# Editing a minibinder against phage baseplate assembly protein V

The target, from Endozoicomonas phage baseplate assembly protein V: MNDPASLNQRIEKLLQFGTIAEIQFSPLRYRVMLSGSRTSYWLRHGFARMADSASWDPYRKGEQVLCAFPGGGRLGVVVCAVDSDQYRQRSTDPDVYRRDMPDGAVFEYNSQTHQLNIVLPAGATTALASNGSIDLTGDVNVTGNIQASGDITDSKSSMDALRGTYNQHANSNHSPPAPEMN

The starting binder, 70 residues long: SAASRYTPRQREIFRALLPELVEVVREAREQGLPPDTRAGRLLRRAVRELRPQHRAFYGPEQDDSVLRLN

Modelled complex:
């Protein structure tokens, strides 16, 4: 097969662009609308980590993808997404690492400005859990309330110790101690 | 081996796909496949995405230049 048209045909049977048409989630599989208005058989998600370190980032309906079909057969894998008119690139800045979510959440680090932004949509919640500790270095600005199940301590004392001092100090100038602050 | 990091089903797919890709790349180099054709764009994108997988599947000592296009 030394004919350039034959090589082109082999490449185009092995590799095809397409658009995600259907998604199955258990297990994760895709049907892809290919050229000529053909829909593929169920294809696997390519290259996800699937051992004890695993990832979950399925493609979306309407996303354009590159697919591979060994031997030009019906079985295959979705290799990667490509940008399209419907889903364009999300940045032109080479100094930015960015992830967007369908609800508008954005995770972004800009290496030129040294800025980490995590911005969630209105009404979103965040949980940060660590049984050992959470260490923060630098100033912390809070808009809203702080609620702690335990004591709060600064460089001088704690809130519990302050209540004790207030109870003793309030009575020291006049008479024996009165009922305490609770 | 490096292939042990994949599930049995992933190994089956890569054993079929990667050798076929290598042979198609070799022929594309020999024939001087133009990069701006549909076949050329497909192959260049596939090579870019699959070269790391070829390296991971066969191990770090495997020469991945077999997946280079001019």
């Amino acid at each position: 097969m030394n004919d350039p048209a034959s090589l082109n045909q082999r490449i185009e049977k092995l590799l095809q662009f397409g658009t995600i048409a259907e998604i199955q989630f258990s297990p994760l599989r895709y049907r892809v609308m290919l050229s000529g208005s053909r829909t593929s058989y169920w294809l696997r998600h390519g290259f996800a980590r699937m051992a004890d370190s695993a990832s979950w980032d399925p493609y979306r309906k309407g996303e354009q993808v590159l697919c591979a079909f060994p031997g030009g057969g019906r079985l295959g894998v979705v290799v990667c997404a490509v940008d399209s008119d419907q889903y364009r690139q999300r940045s032109t800045d080479p100094d930015v690492y960015r992830r967007d979510m369908p609800d508008g959440a954005v995770f972004e680090y800009n290496s030129q400005t040294h800025q980490l932004n995590i911005v969630l949509p209105a009404g979103a919640t965040t949980a940060l859990a660590s049984n050992g500790s959470i260490d923060l270095t630098g100033d912390v600005n809070v808009t809203g309330n702080i609620q702690a199940s335990g004591d709060i301590t600064d460089s001088k004392s704690s809130m519990d110790a302050l209540r004790g001092t207030y109870n003793q100090h309030a009575n020291s100038n006049h008479s024996p101690p009165a009922p305490e602050m609770n | 081996s490096a292939a042990s990091r994949y599930t049995p089903r992933q190994r089956e797919i890569f054993r079929a796909l990667l050798p076929e890709l290598v042979e198609v790349v070799r022929e594309a180099r020999e024939q001087g496949l133009p990069p701006d054709t549909r076949a050329g764009r497909l192959l260049r994108r596939a090579v870019r995405e699959l070269r790391p997988q070829h390296r991971a599947f066969y191990g770090p000592e495997q020469d991945d230049s077999v997946l280079r296009l001019n």

The site runs from a target helix, where hydrophobic I11 and L14 sit beside charged R10 and E12, across strands bearing L15, F17 and A68, to loops bearing F47 and P70. The binder covers it with two helices.

Every structure and binding effect here is a prediction, and none of these binders has been made or tested. Each mutant is built from, and compared with, the best design so far, called the reference.

## 1. L33D

Problem: Binder L33, in a loop, only grazes target N8 and I11. What happens with aspartate there?

Solution: The mutant ranks far worse, with no reliable binding pose. Such light contacts don't explain this, though leucine may support the binder's own fold.

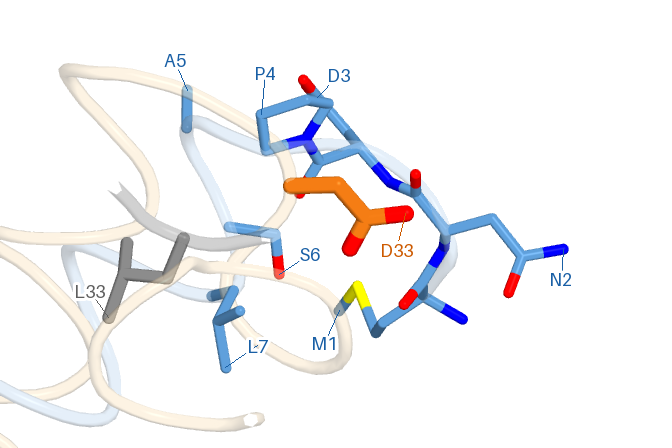
L33D overlaid on the reference pose, with the old side chain gray, the new one orange and target residues M1 to L7 blue. Only one of the repeated predictions is pictured each time, with dashes for its possible hydrogen bonds; the text goes by what most predictions agree on, which may be fewer bonds.

## 2. E27D+A39F+R45Q

Problem: On binder helix 1, E27 forms a salt bridge with target R10. On helix 2, A39 rests against target N8 and I11, and R45 hydrogen-bonds to the backbone of target A81. How do these edits fare together?

Solution: They rank far lower, and the binder's placement becomes uncertain. The shorter aspartate and glutamine may not reach the old partners, but no edit can be singled out.

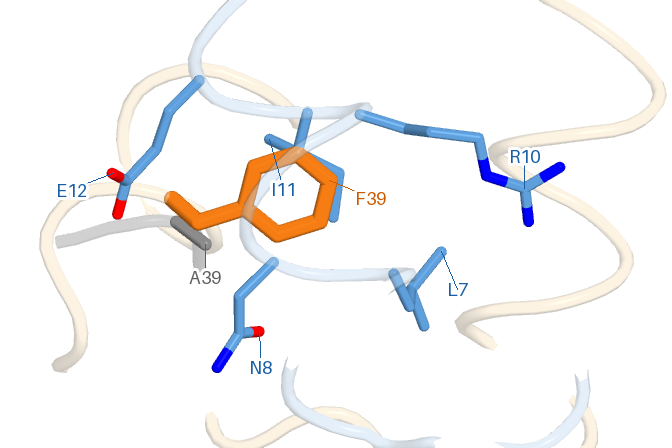
A39F on the reference pose, near target N8, I11 and E12.

## 3. L17I

Problem: L17, on binder helix 1, nestles against target L14, A68 and P70. Does swapping it for its isomer matter?

Solution: Isoleucine ranks worse. It keeps target A68 and P70 but loses L14, probably because branching nearer the backbone fills this hydrophobic patch less well.

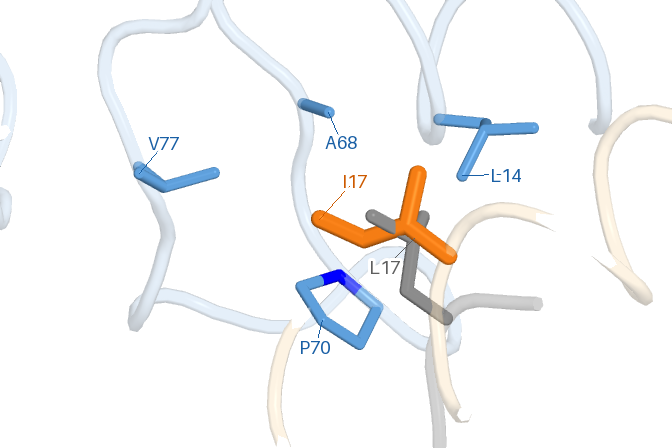
L17I among target L14, A68, P70 and V77.

## 4. L21I+A39H+R45M

Problem: Binder L21, on helix 1, brushes target L14. Binder A39 meets target N8 and I11, while R45 bonds to the target backbone at A81. What does this combination do?

Solution: It ranks far worse and yields no convincing complex. Methionine cannot replace arginine's side-chain hydrogen bonds, which is one possible cause among several.

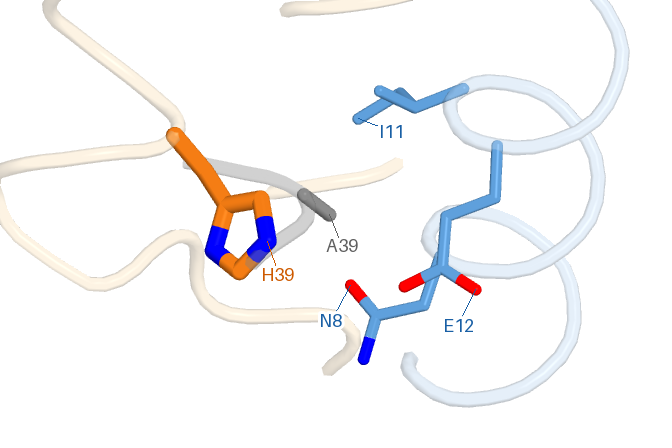
A39H on the reference pose, beside target N8, I11 and E12.

## 5. E20A

Problem: E20, on binder helix 1, lies against target L14 and hydrogen-bonds to the backbone of target G71. What follows from trimming it to alanine?

Solution: The design ranks far lower, without a dependable pose. A methyl group cannot make that bond, which may anchor the helix to the target loop.

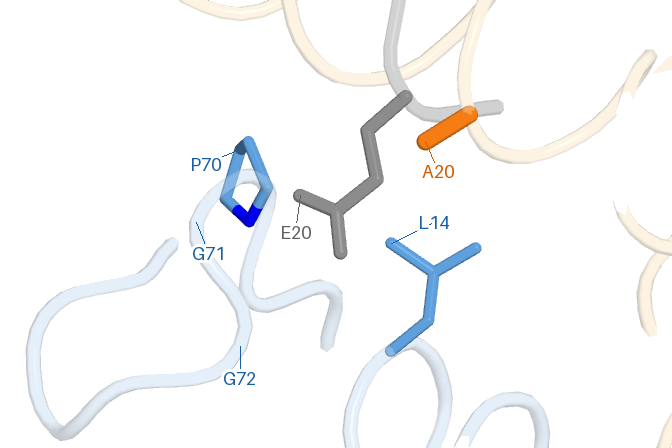
E20A with target L14, P70, G71 and G72.

## 6. E27F

Problem: Binder E27 pairs its negative charge with target R10. How does an aromatic ring compare?

Solution: Phenylalanine ranks far worse, leaving the binding mode unresolved. Since this edit stands alone, it suggests that the salt bridge matters.

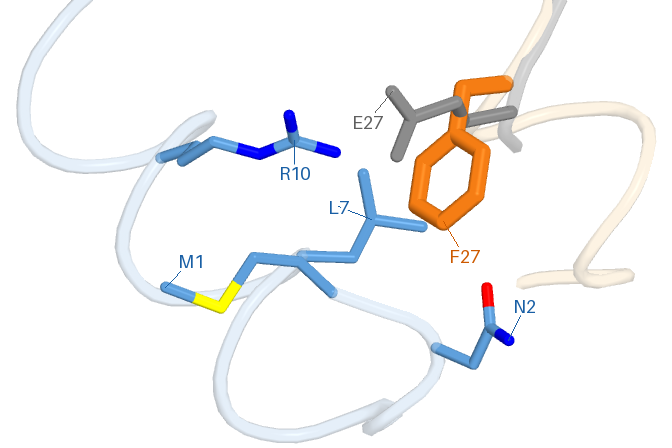
E27F on the reference pose, near target N2, L7 and R10.

## 7. F14Y+R38K+L50F

Problem: Binder F14 on helix 1 and L50 on helix 2 both touch target F47, while R38 on helix 2 leans on target E12. Where do these conservative edits lead?

Solution: The mutant ranks lower. Y14 and K38 keep their partners, but F50 shifts to target V79. Elsewhere the binder gains contacts with target I11, Q64 and L66 and loses others with R44, P70 and C80. The added bulk may shift how the helices sit.

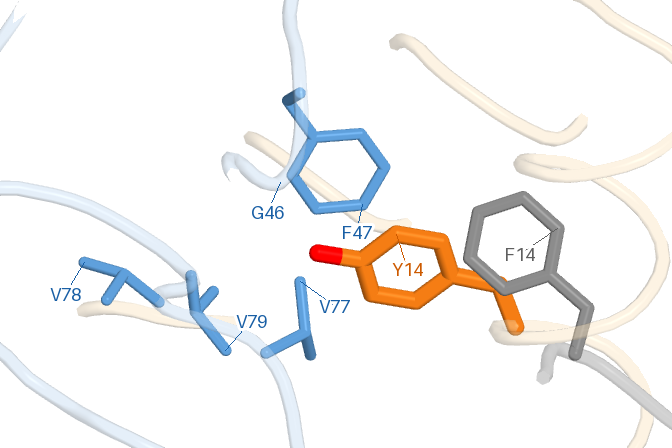
F14Y beside target G46, F47, V77 and V79.

## 8. F14I+A39M+E49Y

Problem: Binder F14 contacts target F47, A39 contacts target N8 and I11, and E49 on helix 2 contacts target C80. What if all three change?

Solution: The result ranks far worse, and no trustworthy pose emerges. The contacts don't reveal which edit is responsible.

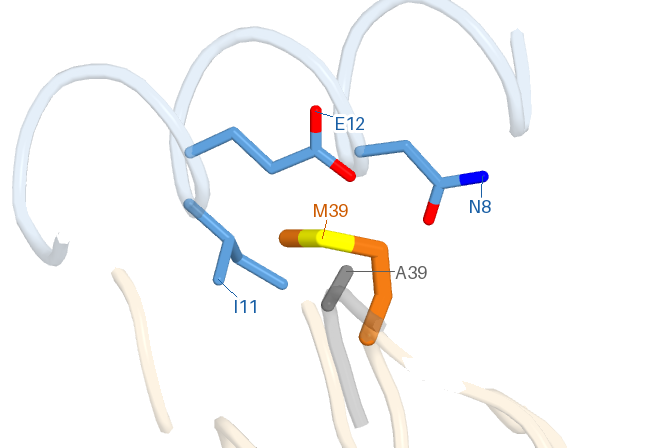
A39M on the reference pose, with target N8, I11 and E12.

## 9. V24W+L43H+E49F

Problem: Binder V24 on helix 1 and L43 on helix 2 share target I11, and E49 touches target C80. How do rings fare at these positions?

Solution: They rank far lower, with no clear docking arrangement. Tryptophan may be too large, or histidine too polar, for the space around target I11.

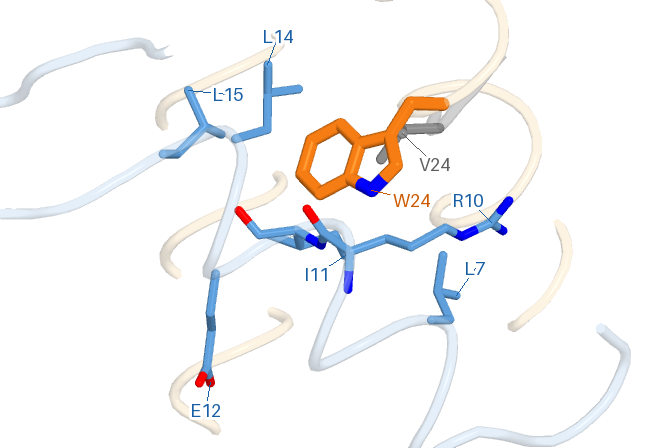
V24W on the reference pose, facing target R10, I11 and L14.

## 10. L17F+L21D+E27I

Problem: Along binder helix 1, L17 meets target L14, A68 and P70, L21 skims target L14, and E27 pairs with target R10. What is the effect of editing this face?

Solution: This mutant ranks far worse and cannot be placed reliably. Losing the salt bridge and putting a charge near hydrophobic target L14 could both contribute.

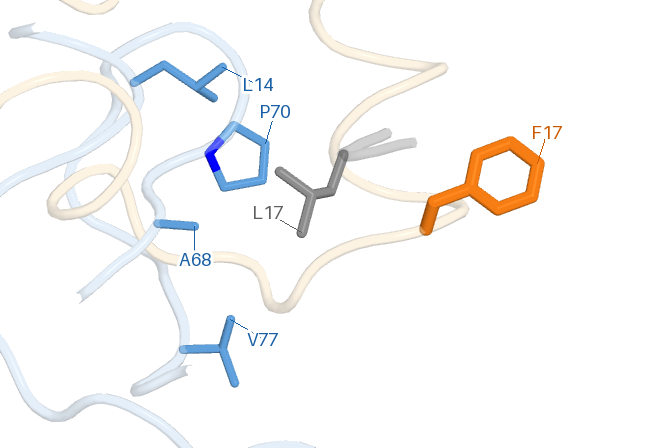
L17F on the reference pose, among target L14, A68, P70 and V77.

## 11. R38P

Problem: R38, early in binder helix 2, lies against target E12. What does proline do here?

Solution: Proline ranks far lower, and the pose is in doubt. It removes a positive charge beside the target's glutamate and may also distort the helix.

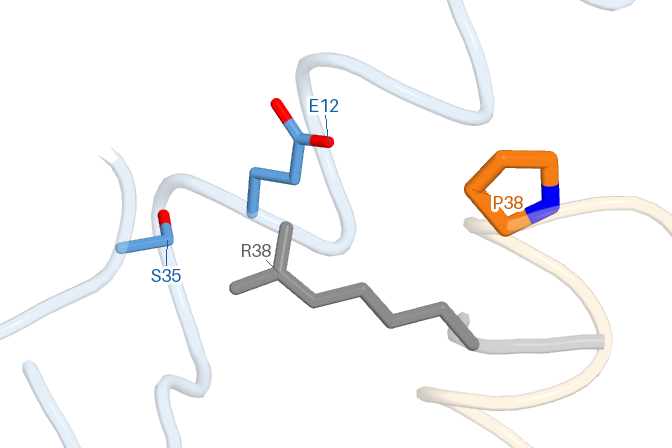
R38P with target E12 and S35.

## 12. V24L

Problem: Binder V24 sits against target I11. How does leucine, one carbon larger, compare?

Solution: Leucine ranks better, and this mutant becomes the reference. L24 reaches target R10 and L14 as well as I11. Elsewhere, binder R45 picks up target V82, while binder I13 loses target R44. Leucine probably fills spare room along the target helix, and it generally suits helices better than valine.

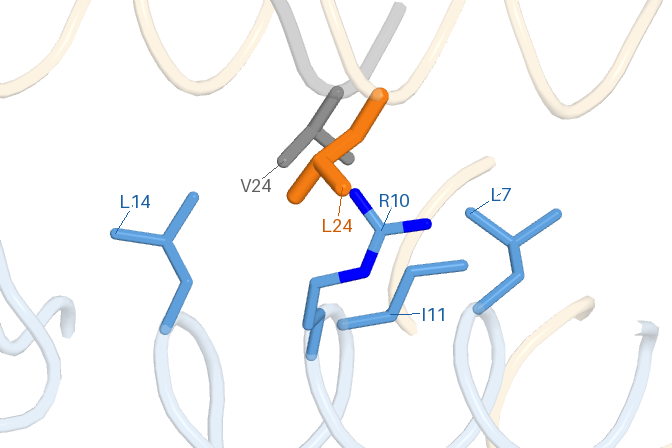
V24L facing target L7, R10, I11 and L14.

## 13. A39Q

Problem: In the reference, now carrying V24L, binder A39 still touches target N8 and I11. What does a longer, polar side chain bring?

Solution: The mutant ranks far worse. Q39 keeps those contacts and adds packing and a hydrogen bond with target E12, while binder L42 loses touch with E12. The two binder residues may compete for space, though the contacts hardly explain so large a drop.

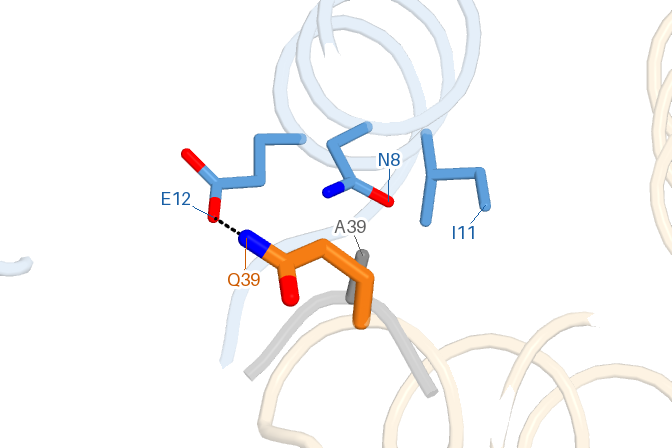
A39Q beside target N8, I11 and E12.

## 14. R45F

Problem: Binder R45 rests on target V82 in the reference. How does phenylalanine fare next to that valine?

Solution: It ranks far lower, with no credible pose. A rigid ring may be a poor substitute for arginine's flexible reach and hydrogen bonding.

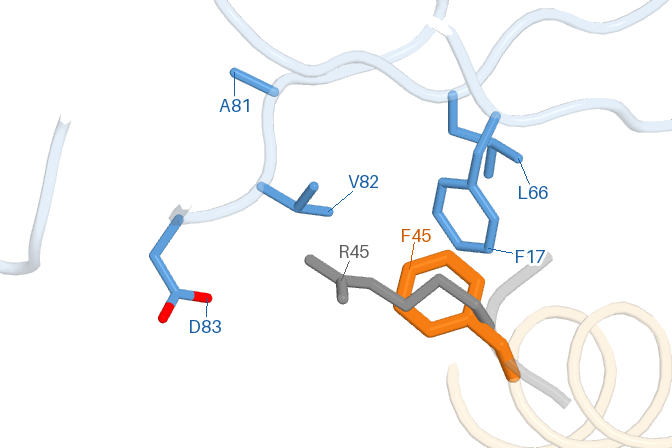
R45F near target F17, L66, A81 and V82.

## 15. F14L+A39Q+L42I

Problem: Binder F14 touches target F47, A39 touches target N8 and I11, and L42 on helix 2 spans target E12, L15, Q16 and F17. What do these edits do together?

Solution: The mutant ranks higher and becomes the reference. Binder L14 keeps target F47, Q39 again hydrogen-bonds to target E12, and I42 settles against target L15, F17 and L66. On helix 1, binder Q10 and I13 gain target F47, and binder E12 gains target L75.

Because A39Q alone ranks far worse, its effect appears to depend on context. I42 may leave room for glutamine, and the smaller residue at 14 may let helix 1 approach target F47, but neither edit is tried alone.

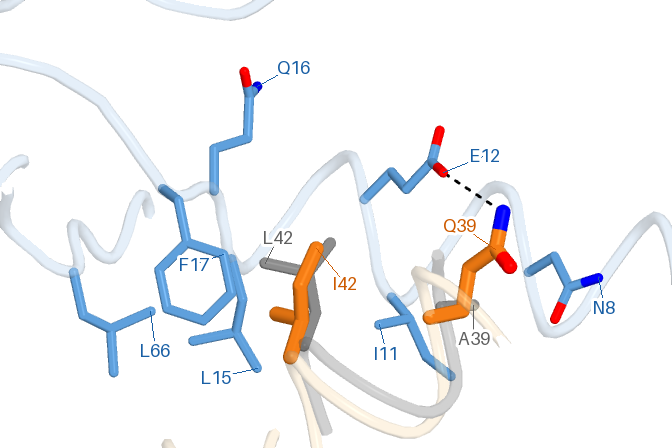
L42I and A39Q with target N8, I11, E12, L15, F17 and L66.

## The design and its interface

The best design overall carries F14L+V24L+A39Q+L42I: SAASRYTPRQREILRALLPELVELVREAREQGLPPDTRQGRILRRAVRELRPQHRAFYGPEQDDSVLRLN

It ranks far better than the start, and its interface is predicted with confidence.

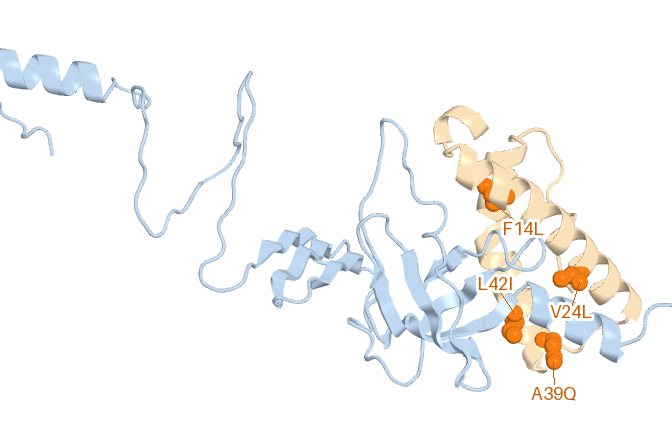
The final complex, with the target pale blue, the binder pale orange and the side chains of F14L+V24L+A39Q+L42I as orange spheres.

## What this target wants

The predictions favor medium-sized aliphatic side chains at the center of the interface. Binder L24 and L43 cover target I11, L17 spans target L14 and P70, and I42 meets target L15, F17 and L66. Binder I13, L14 and L50 gather around target F47.

Around that center, they favor polar side chains with enough reach. Binder E27 and R38 form salt bridges with target R10 and E12, respectively, while binder Q10, E20 and R45 hydrogen-bond to the target backbone. Glutamine at binder position 39 is favored only in the company of F14L+L42I.

The predictions argue against alanine at binder position 20, phenylalanine at 27 or 45, isoleucine at 17, proline at 38 and aspartate at 33. Every mutant that introduces an aromatic residue ranks lower, though most carry other edits too, so the modelled preference is for modest changes in hydrophobic shape that keep the polar anchors in place.